# A minibinder for a Bacteroidota response regulator

An aspartate sits in a loop at one end of the binding site, its negative charge right beside a helix rich in nonpolar side chains. The protein that carries it is a response regulator from Bacteroidota, possibly just one domain of it, and the target of a 72-residue minibinder. Every structure and binding effect described here is a prediction, and none is an experimental measurement.

Target sequence: MINKVLCIDDDQITLVLCEMVIKKAGFAAEVFTAKNGREGLAWFSAYFSKTNKSEKQDPPQLIFLDLNMPVMNGWDFLEDYLMKYADRLPDTKVVIISSTVNPEDFSRANRYEIVIDFINKPLTTEGLDDLMQHDQLKDFF

Starting binder: MGAFQRLSEQRQAQFRQLYYLIFGQEPTDDILEDFARILASPGREAFFREYPELRPAIEAFVREFRAAEAAQ

A model of the two together, with the target as the first chain:
């Protein structure tokens, strides 16, 4: 089981459903949520600002990222995350979740090495079972 | 056509998924309309006693459901 996941989506109903599905599938031990890209980045800013005396918090191993969000959309989050944090978190991966799948978004997602999958909403236990077989995740299961 | 069916397709799908995750059964649209009406009533407090973590999502859904009722 993955230890921690972070779900980033501006829709509160989606965040609750994702957490329920993730727990029901036995996919992750802890689920964190953020309601926009800025809150998602704030989680990592706080994580790295700790002086950190052995009080270690593991970062999320997986980020579920929505694309269409106000304030900071999913692509803006991804670019800022890559610039600021990704090199220090080599084991953290991203799965993009979108309500529509179009060829340009799919093609753009594939250009990011840390993005390991692109899933149409809703997130389901069946979709998580498939993710458990992914080469970069399967060792957790 | 009830208020549940006047919600967006996304909200209908989300509420259907929520029902399935809670009760383990696929609901009909009539069942979902009835459940939404219970959650839009003071009776929802018994539900939140059992599922307190669902309150923010359910209250957001109820606001949209009530708006759909008022629009007709």
């Amino acid at each position: 089981m993955i230890n921690k996941v972070l779900c980033i989506d501006d829709d509160q109903i989606t965040l609750v459903l994702c957490e329920m599905v993730i727990k029901k599938a036995g996919f992750a031990a802890e689920v964190f949520t953020a309601k926009n890209g800025r809150e998602g980045l704030a989680w990592f800013s706080a994580y790295f600002s700790k002086t950190n005396k052995s009080e270690k918090q593991d970062p999320p191993q997986l980020i579920f990222l929505d694309l269409n969000m106000p304030v900071m959309n999913g692509w803006d989050f991804l670019e800022d995350y890559l610039m600021k944090y990704a090199d220090r978190l080599p084991d953290t991966k991203v799965v993009i979740i979108s309500s529509t799948v179009n060829p340009e978004d799919f093609s753009r997602a594939n250009r990011y090495e840390i993005v390991i999958d692109f899933i149409n909403k809703p997130l389901t236990t069946e979709g998580l079972d498939d993710l458990m077989q992914h080469d970069q995740l399967k060792d957790f299961f | 056509m009830g208020a549940f069916q006047r919600l967006s397709e996304q909200r209908q799908a989300q509420f259907r998924q929520l029902y399935y995750l809670i009760f383990g059964q696929e609901p009909t649209d009539d069942i979902l309309e009835d459940f939404a009406r219970i959650l839009a009533s003071p009776g929802r407090e018994a539900f939140f006693r059992e599922y307190p973590e669902l309150r923010p999502a359910i209250e957001a859904f109820v606001r949209e459901f009530r708006a759909a009722e008022a629009a007709q």

The binder meets the target through two helices. On helix 1, R11 forms a salt bridge with the target's D11, Q14 hydrogen-bonds to D11 and T14, and Q17 hydrogen-bonds to the backbone of L123. The binder's L18 and L21 cover a stretch of the target made of L17, M20, V21 and K24. On helix 4, L54 meets the target's M20, and A57 meets I13 and V16.

Substitutions are always in the binder. Each design is made from the best design so far and compared with it, and its changes are kept only if it comes out ahead.

## Along helices 1 and 4

What does F61W do on helix 4? The design is expected to be a weaker binder. F61 only grazes the target's I13, and with tryptophan there the complex cannot be modelled reliably. The larger ring may be hard to accommodate, but the contacts do not settle the cause.

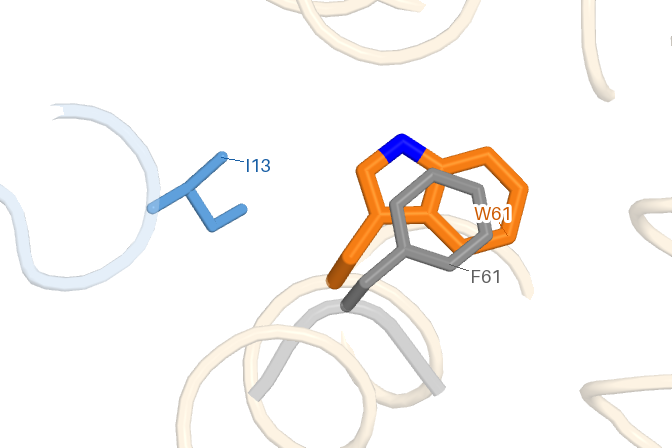
F61W beside the target's I13, with the old side chain gray, the new one orange and target residues blue. In every panel, a dashed line is a polar contact in that particular model; the text counts only contacts that most of the models share.

How does Q10D/L21M/I22V fare on helix 1? A much weaker binder is expected. Of the replaced residues, L21 does the most, lying against the target's M20, V21 and K24, while Q10 brushes D11 and T14 and I22 brushes M20. The variant has no dependable placement. An aspartate near the target's D11 could be repelled, and methionine could fit less snugly than leucine, but the effects cannot be separated.

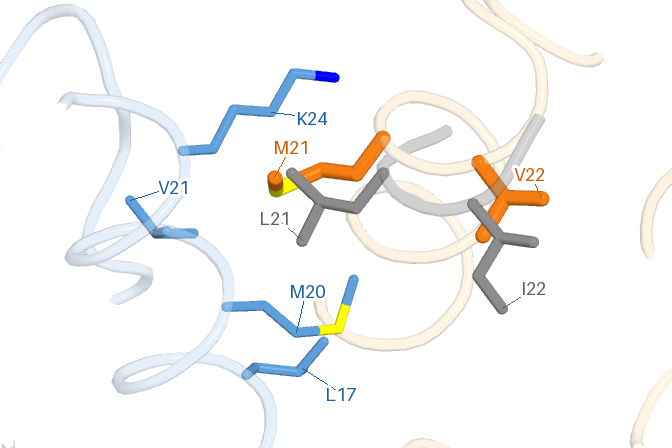
L21M and I22V with the target's L17, M20, V21 and K24.

What about Q14M alone, also on helix 1? This design is expected to bind far more weakly. Glutamine hydrogen-bonds to the target's D11 and T14 while resting against I13 and L17. Methionine is similar in length but lacks the amide, and the binding arrangement becomes uncertain, which suggests that the polar tip matters.

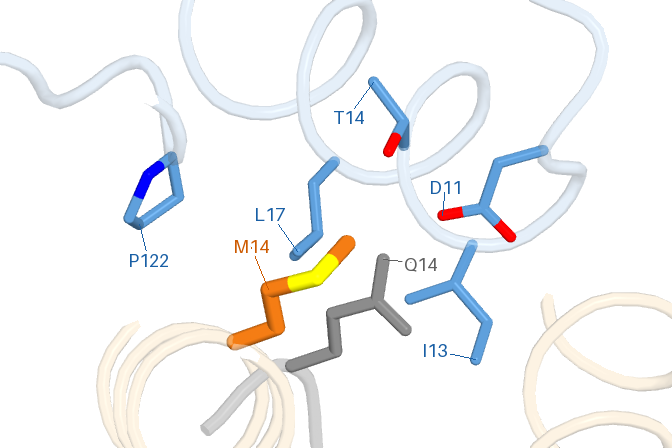
Q14M among the target's D11, I13, T14, L17 and P122.

What follows from Q17K/L21P/F61W, spread over both helices? The prediction is a much weaker binder. The design replaces the glutamine bonded to the target's L123 backbone and the leucine over M20 and V21, and repeats a substitution that is unfavorable by itself. No trustworthy complex emerges. Proline may distort helix 1, though its share of the loss is unknown.

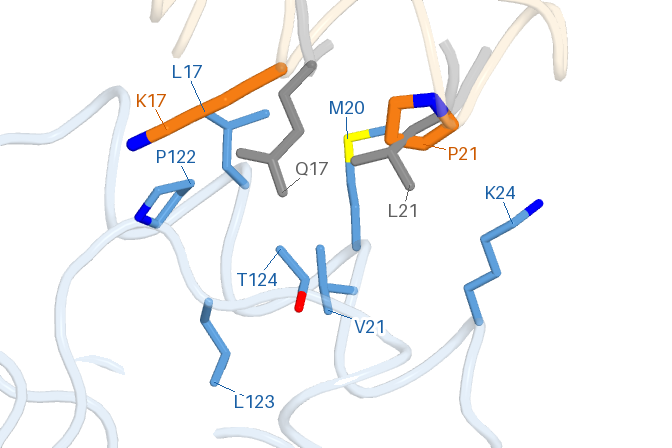
L21P and Q17K, laid onto the earlier design's pose, near the target's M20, V21, K24 and L123.

How does Q14L/P56L/A57P compare, again across both helices? It is expected to be a far weaker binder. Leucine cannot make Q14's hydrogen bonds, and a proline in place of A57 may disturb helix 4 where it meets the target's I13 and V16. P56 has only a glancing contact with Q12 to lose. The new contacts are too uncertain to interpret.

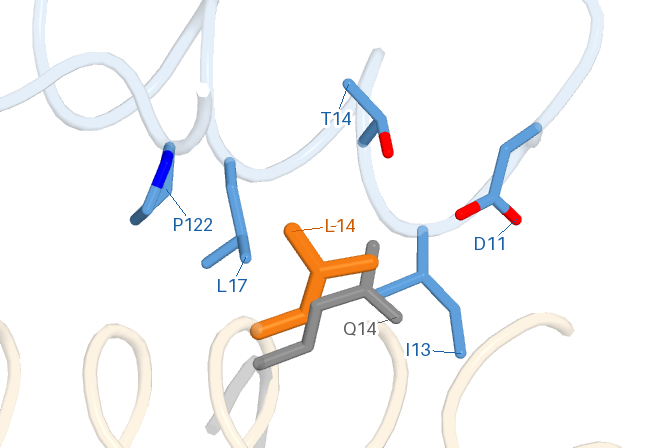
Q14L with the target's D11, I13, T14 and L17.

## A binder loop and the face of helix 4

Does S41G, in a loop, make a difference? Expected binding is about the same, and the substitution is not kept. Neither serine nor glycine has a lasting contact with the target here.

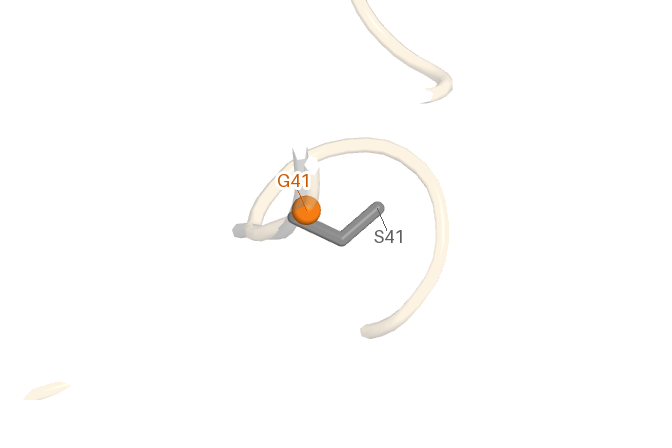
S41G, with no target residue close enough to be drawn.

What happens with A57V on helix 4? The design is expected to be a much stronger binder and becomes the best design so far. Alanine touches the target's I13 and V16. Valine rests on V16, and the binder's F61 now settles against I13, although Q14 loses its hydrogen bond to D11. A somewhat larger nonpolar side chain probably seats helix 4 better on this hydrophobic surface.

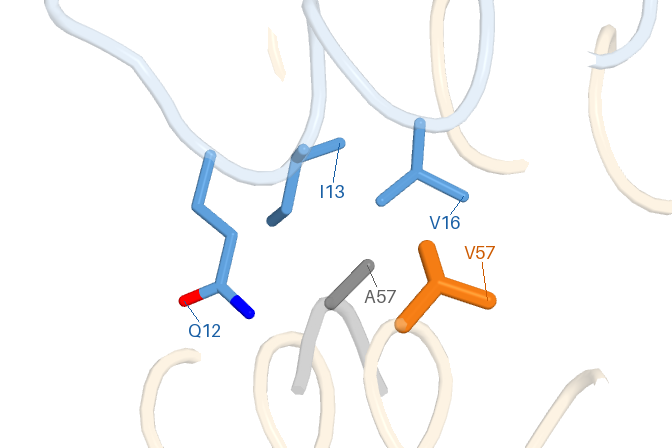
A57V facing the target's Q12, I13 and V16.

## Around the target's D11 and M20

Where does R11N/Q14V/V57A lead? To a design expected to bind much more weakly. It removes the arginine paired with the target's D11, removes the glutamine bonded to T14, and gives up the valine on V16. The binder's position can no longer be predicted with confidence, and any of these changes could contribute.

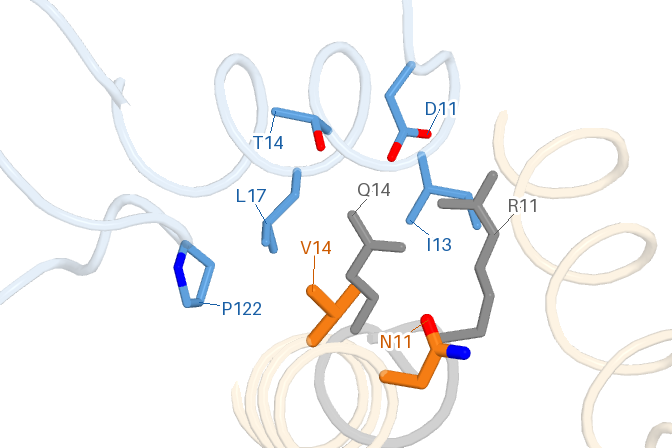
Q14V and R11N near the target's D11, I13, T14 and L17.

What is the effect of L21Y/L54K/P56E, on helices 1 and 4? A far weaker binder is expected. Tyrosine keeps contact with the target's M20 and K24 but loses V21. Lysine still touches M20, bringing a charge to a spot that leucine covered, and glutamate gains a hydrogen bond to Q12. That bond apparently cannot offset what may be a poorer nonpolar fit.

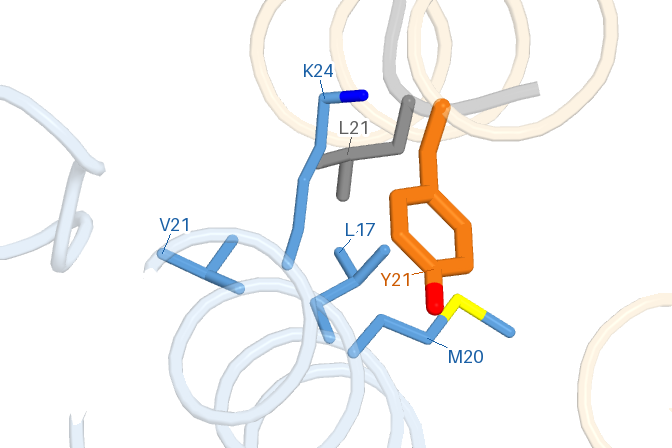
L21Y against the target's L17, M20, V21 and K24.

And R11Y by itself, on helix 1? This design is expected to be a much weaker binder. Arginine pairs with the target's D11 and leans on I13. Tyrosine has no positive charge to offer the aspartate, a likely reason for the loss, although the variant yields no reliable structure to inspect.

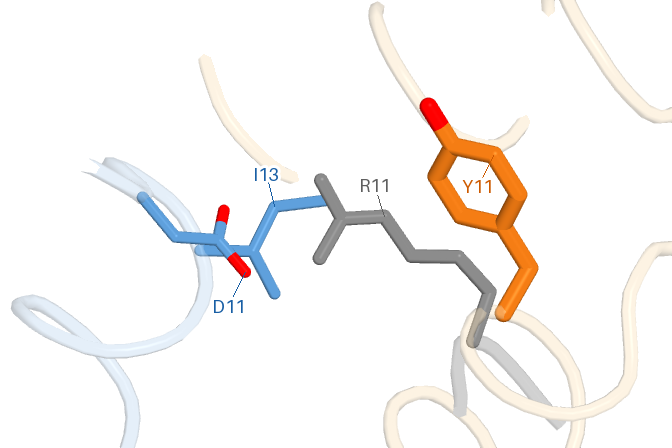
R11Y beside the target's D11 and I13.

## Near the target's P122 and K24

What does Q17L do on helix 1? The result is expected to be a stronger binder, and the substitution is carried forward. The hydrogen bond to the target's L123 backbone goes, and the new leucine nestles against the target's L17, V21 and P122. The binder's A13 also comes to touch P122, and its Y20 reaches K24. Covering this nonpolar patch seems to be worth more than the hydrogen bond.

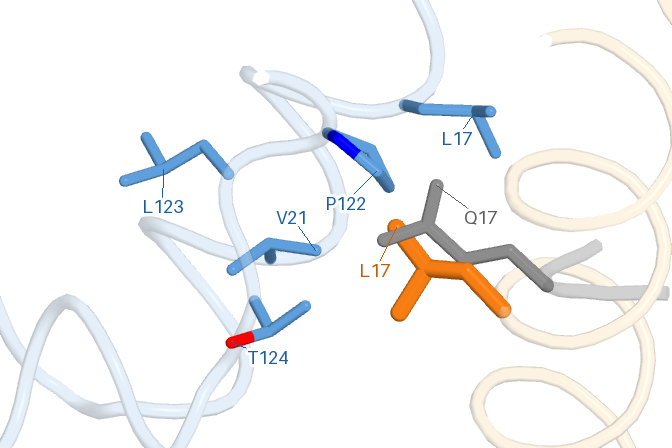
Q17L with the target's L17, V21, P122 and L123.

How does Y20R/G24D/E53D fare, across helix 1, the following loop and helix 4? A stronger binder is expected, so all three substitutions stay. Arginine trades tyrosine's contact with the target's K24 for a salt bridge with E126. Aspartate pairs with K24 from a position where glycine had no steady partner. Position 53 stays clear of the target before and after. Matching charges is a plausible explanation, but neither salt bridge is tested alone.

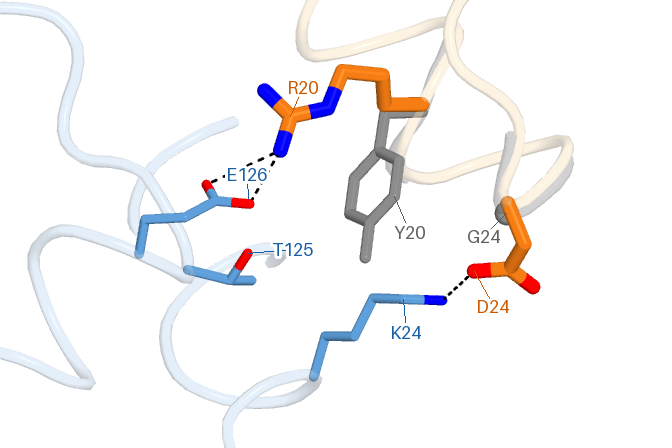
Y20R and G24D near the target's K24, T125 and E126.

## Across the target's helix, from I13 to K24

What does R11Y do in this background? The design is expected to bind more weakly. This time the contacts can be read: tyrosine still lies against the target's I13, but the salt bridge with D11 is gone. That supports the idea that arginine's charge matters beyond its nonpolar contact.

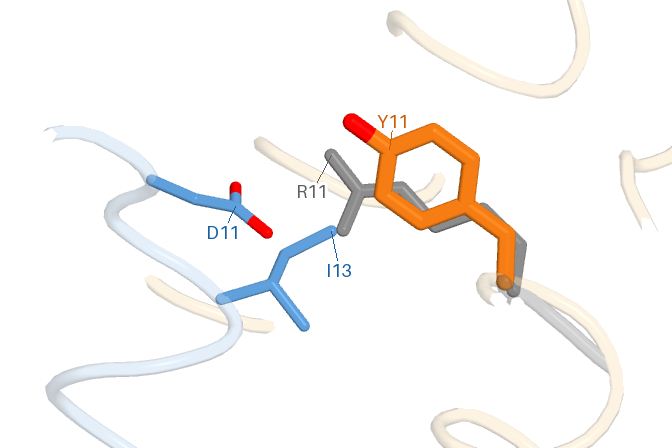
R11Y with the target's D11 and I13.

What comes of I22L/A36M/A60I, on helices 1, 2 and 4? It is expected to be a stronger binder and becomes the best design so far. Alanine at 60 touches the target's I13, while isoleucine reaches both I13 and Q12. L22 just skims M20, position 36 remains out of contact, and the binder's Q14 regains its hydrogen bond to D11. The broader reach of I60 is the most visible explanation, though no design isolates it.

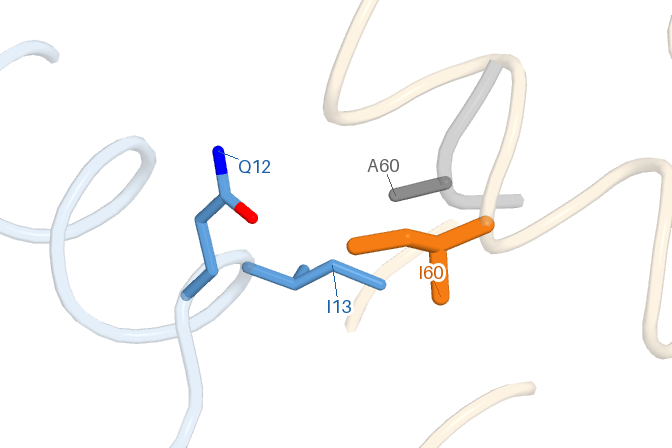
A60I beside the target's Q12 and I13.

How does L21Y behave alone on helix 1? A much weaker binder is expected. Leucine covers the target's M20 and V21. Tyrosine keeps M20 and a backbone hydrogen bond to K24, and also rests against K24, but again loses V21. The long, flat ring probably cannot fill the space that suits a branched leucine.

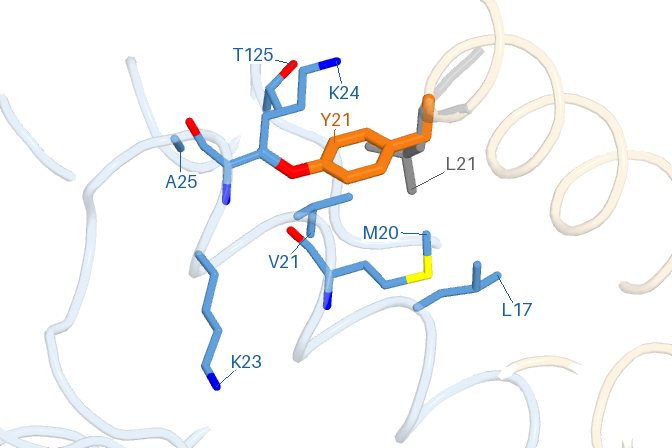
L21Y among the target's L17, M20, V21 and K24.

Does the charge reversal R66E on helix 4 matter? Expected binding is essentially unchanged, and R66 stays. Neither side chain keeps up any contact with the target.

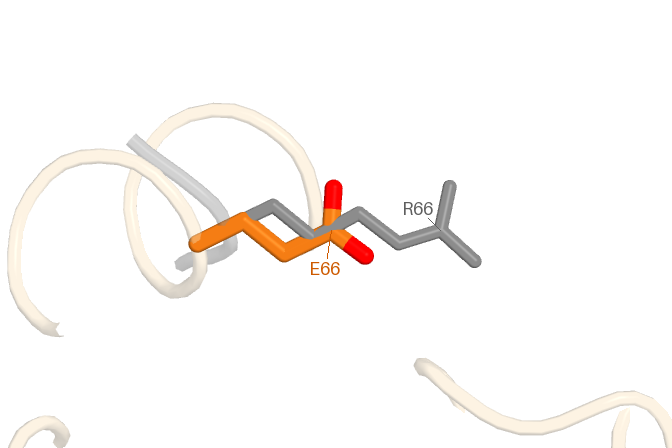
R66E, with no target residue near enough to appear.

## What this target wants

The best design overall carries Q17L/Y20R/I22L/G24D/A36M/E53D/A57V/A60I. It is expected to be a much stronger binder than the starting design, and its interface is modelled with confidence.

Final binder: MGAFQRLSEQRQAQFRLLYRLLFDQEPTDDILEDFMRILASPGREAFFREYPDLRPVIEIFVREFRAAEAAQ

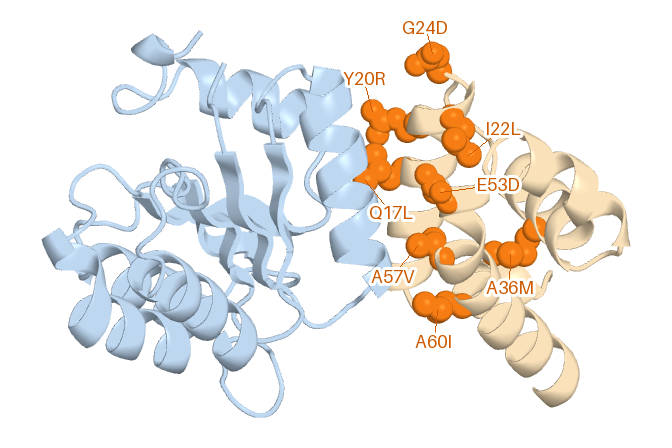
The final complex, with the target pale blue, the binder pale orange and the side chains that differ from the start as orange spheres.

The predictions favor a nonpolar center with matched polar groups at its ends. At one end, the binder's position 11 wants a positive side chain, here arginine, for the target's D11. Position 14 wants a hydrogen-bonding one, here glutamine, for D11 and T14. At the other end, an aspartate at 24 pairs with the target's K24. The salt bridge from R20 to the target's E126 is less certain, since it is not among the final design's contacts.

In the center, the binder's leucines at 17, 18 and 21 cover the target's L17, M20, V21 and P122, with A13 also touching P122. On helix 4, the predictions favor branched nonpolar residues, V57 and I60, which join F61 over the target's Q12, I13 and V16.

They argue against tyrosine at binder positions 11 and 21, tryptophan at 61, and nonpolar replacements for Q14. Proline at 21 or 57 and lysine at 17 or 54 also look unfavorable, though each appears only alongside other substitutions. Away from the interface, the changes at 41 and 66 leave predicted binding about where it was.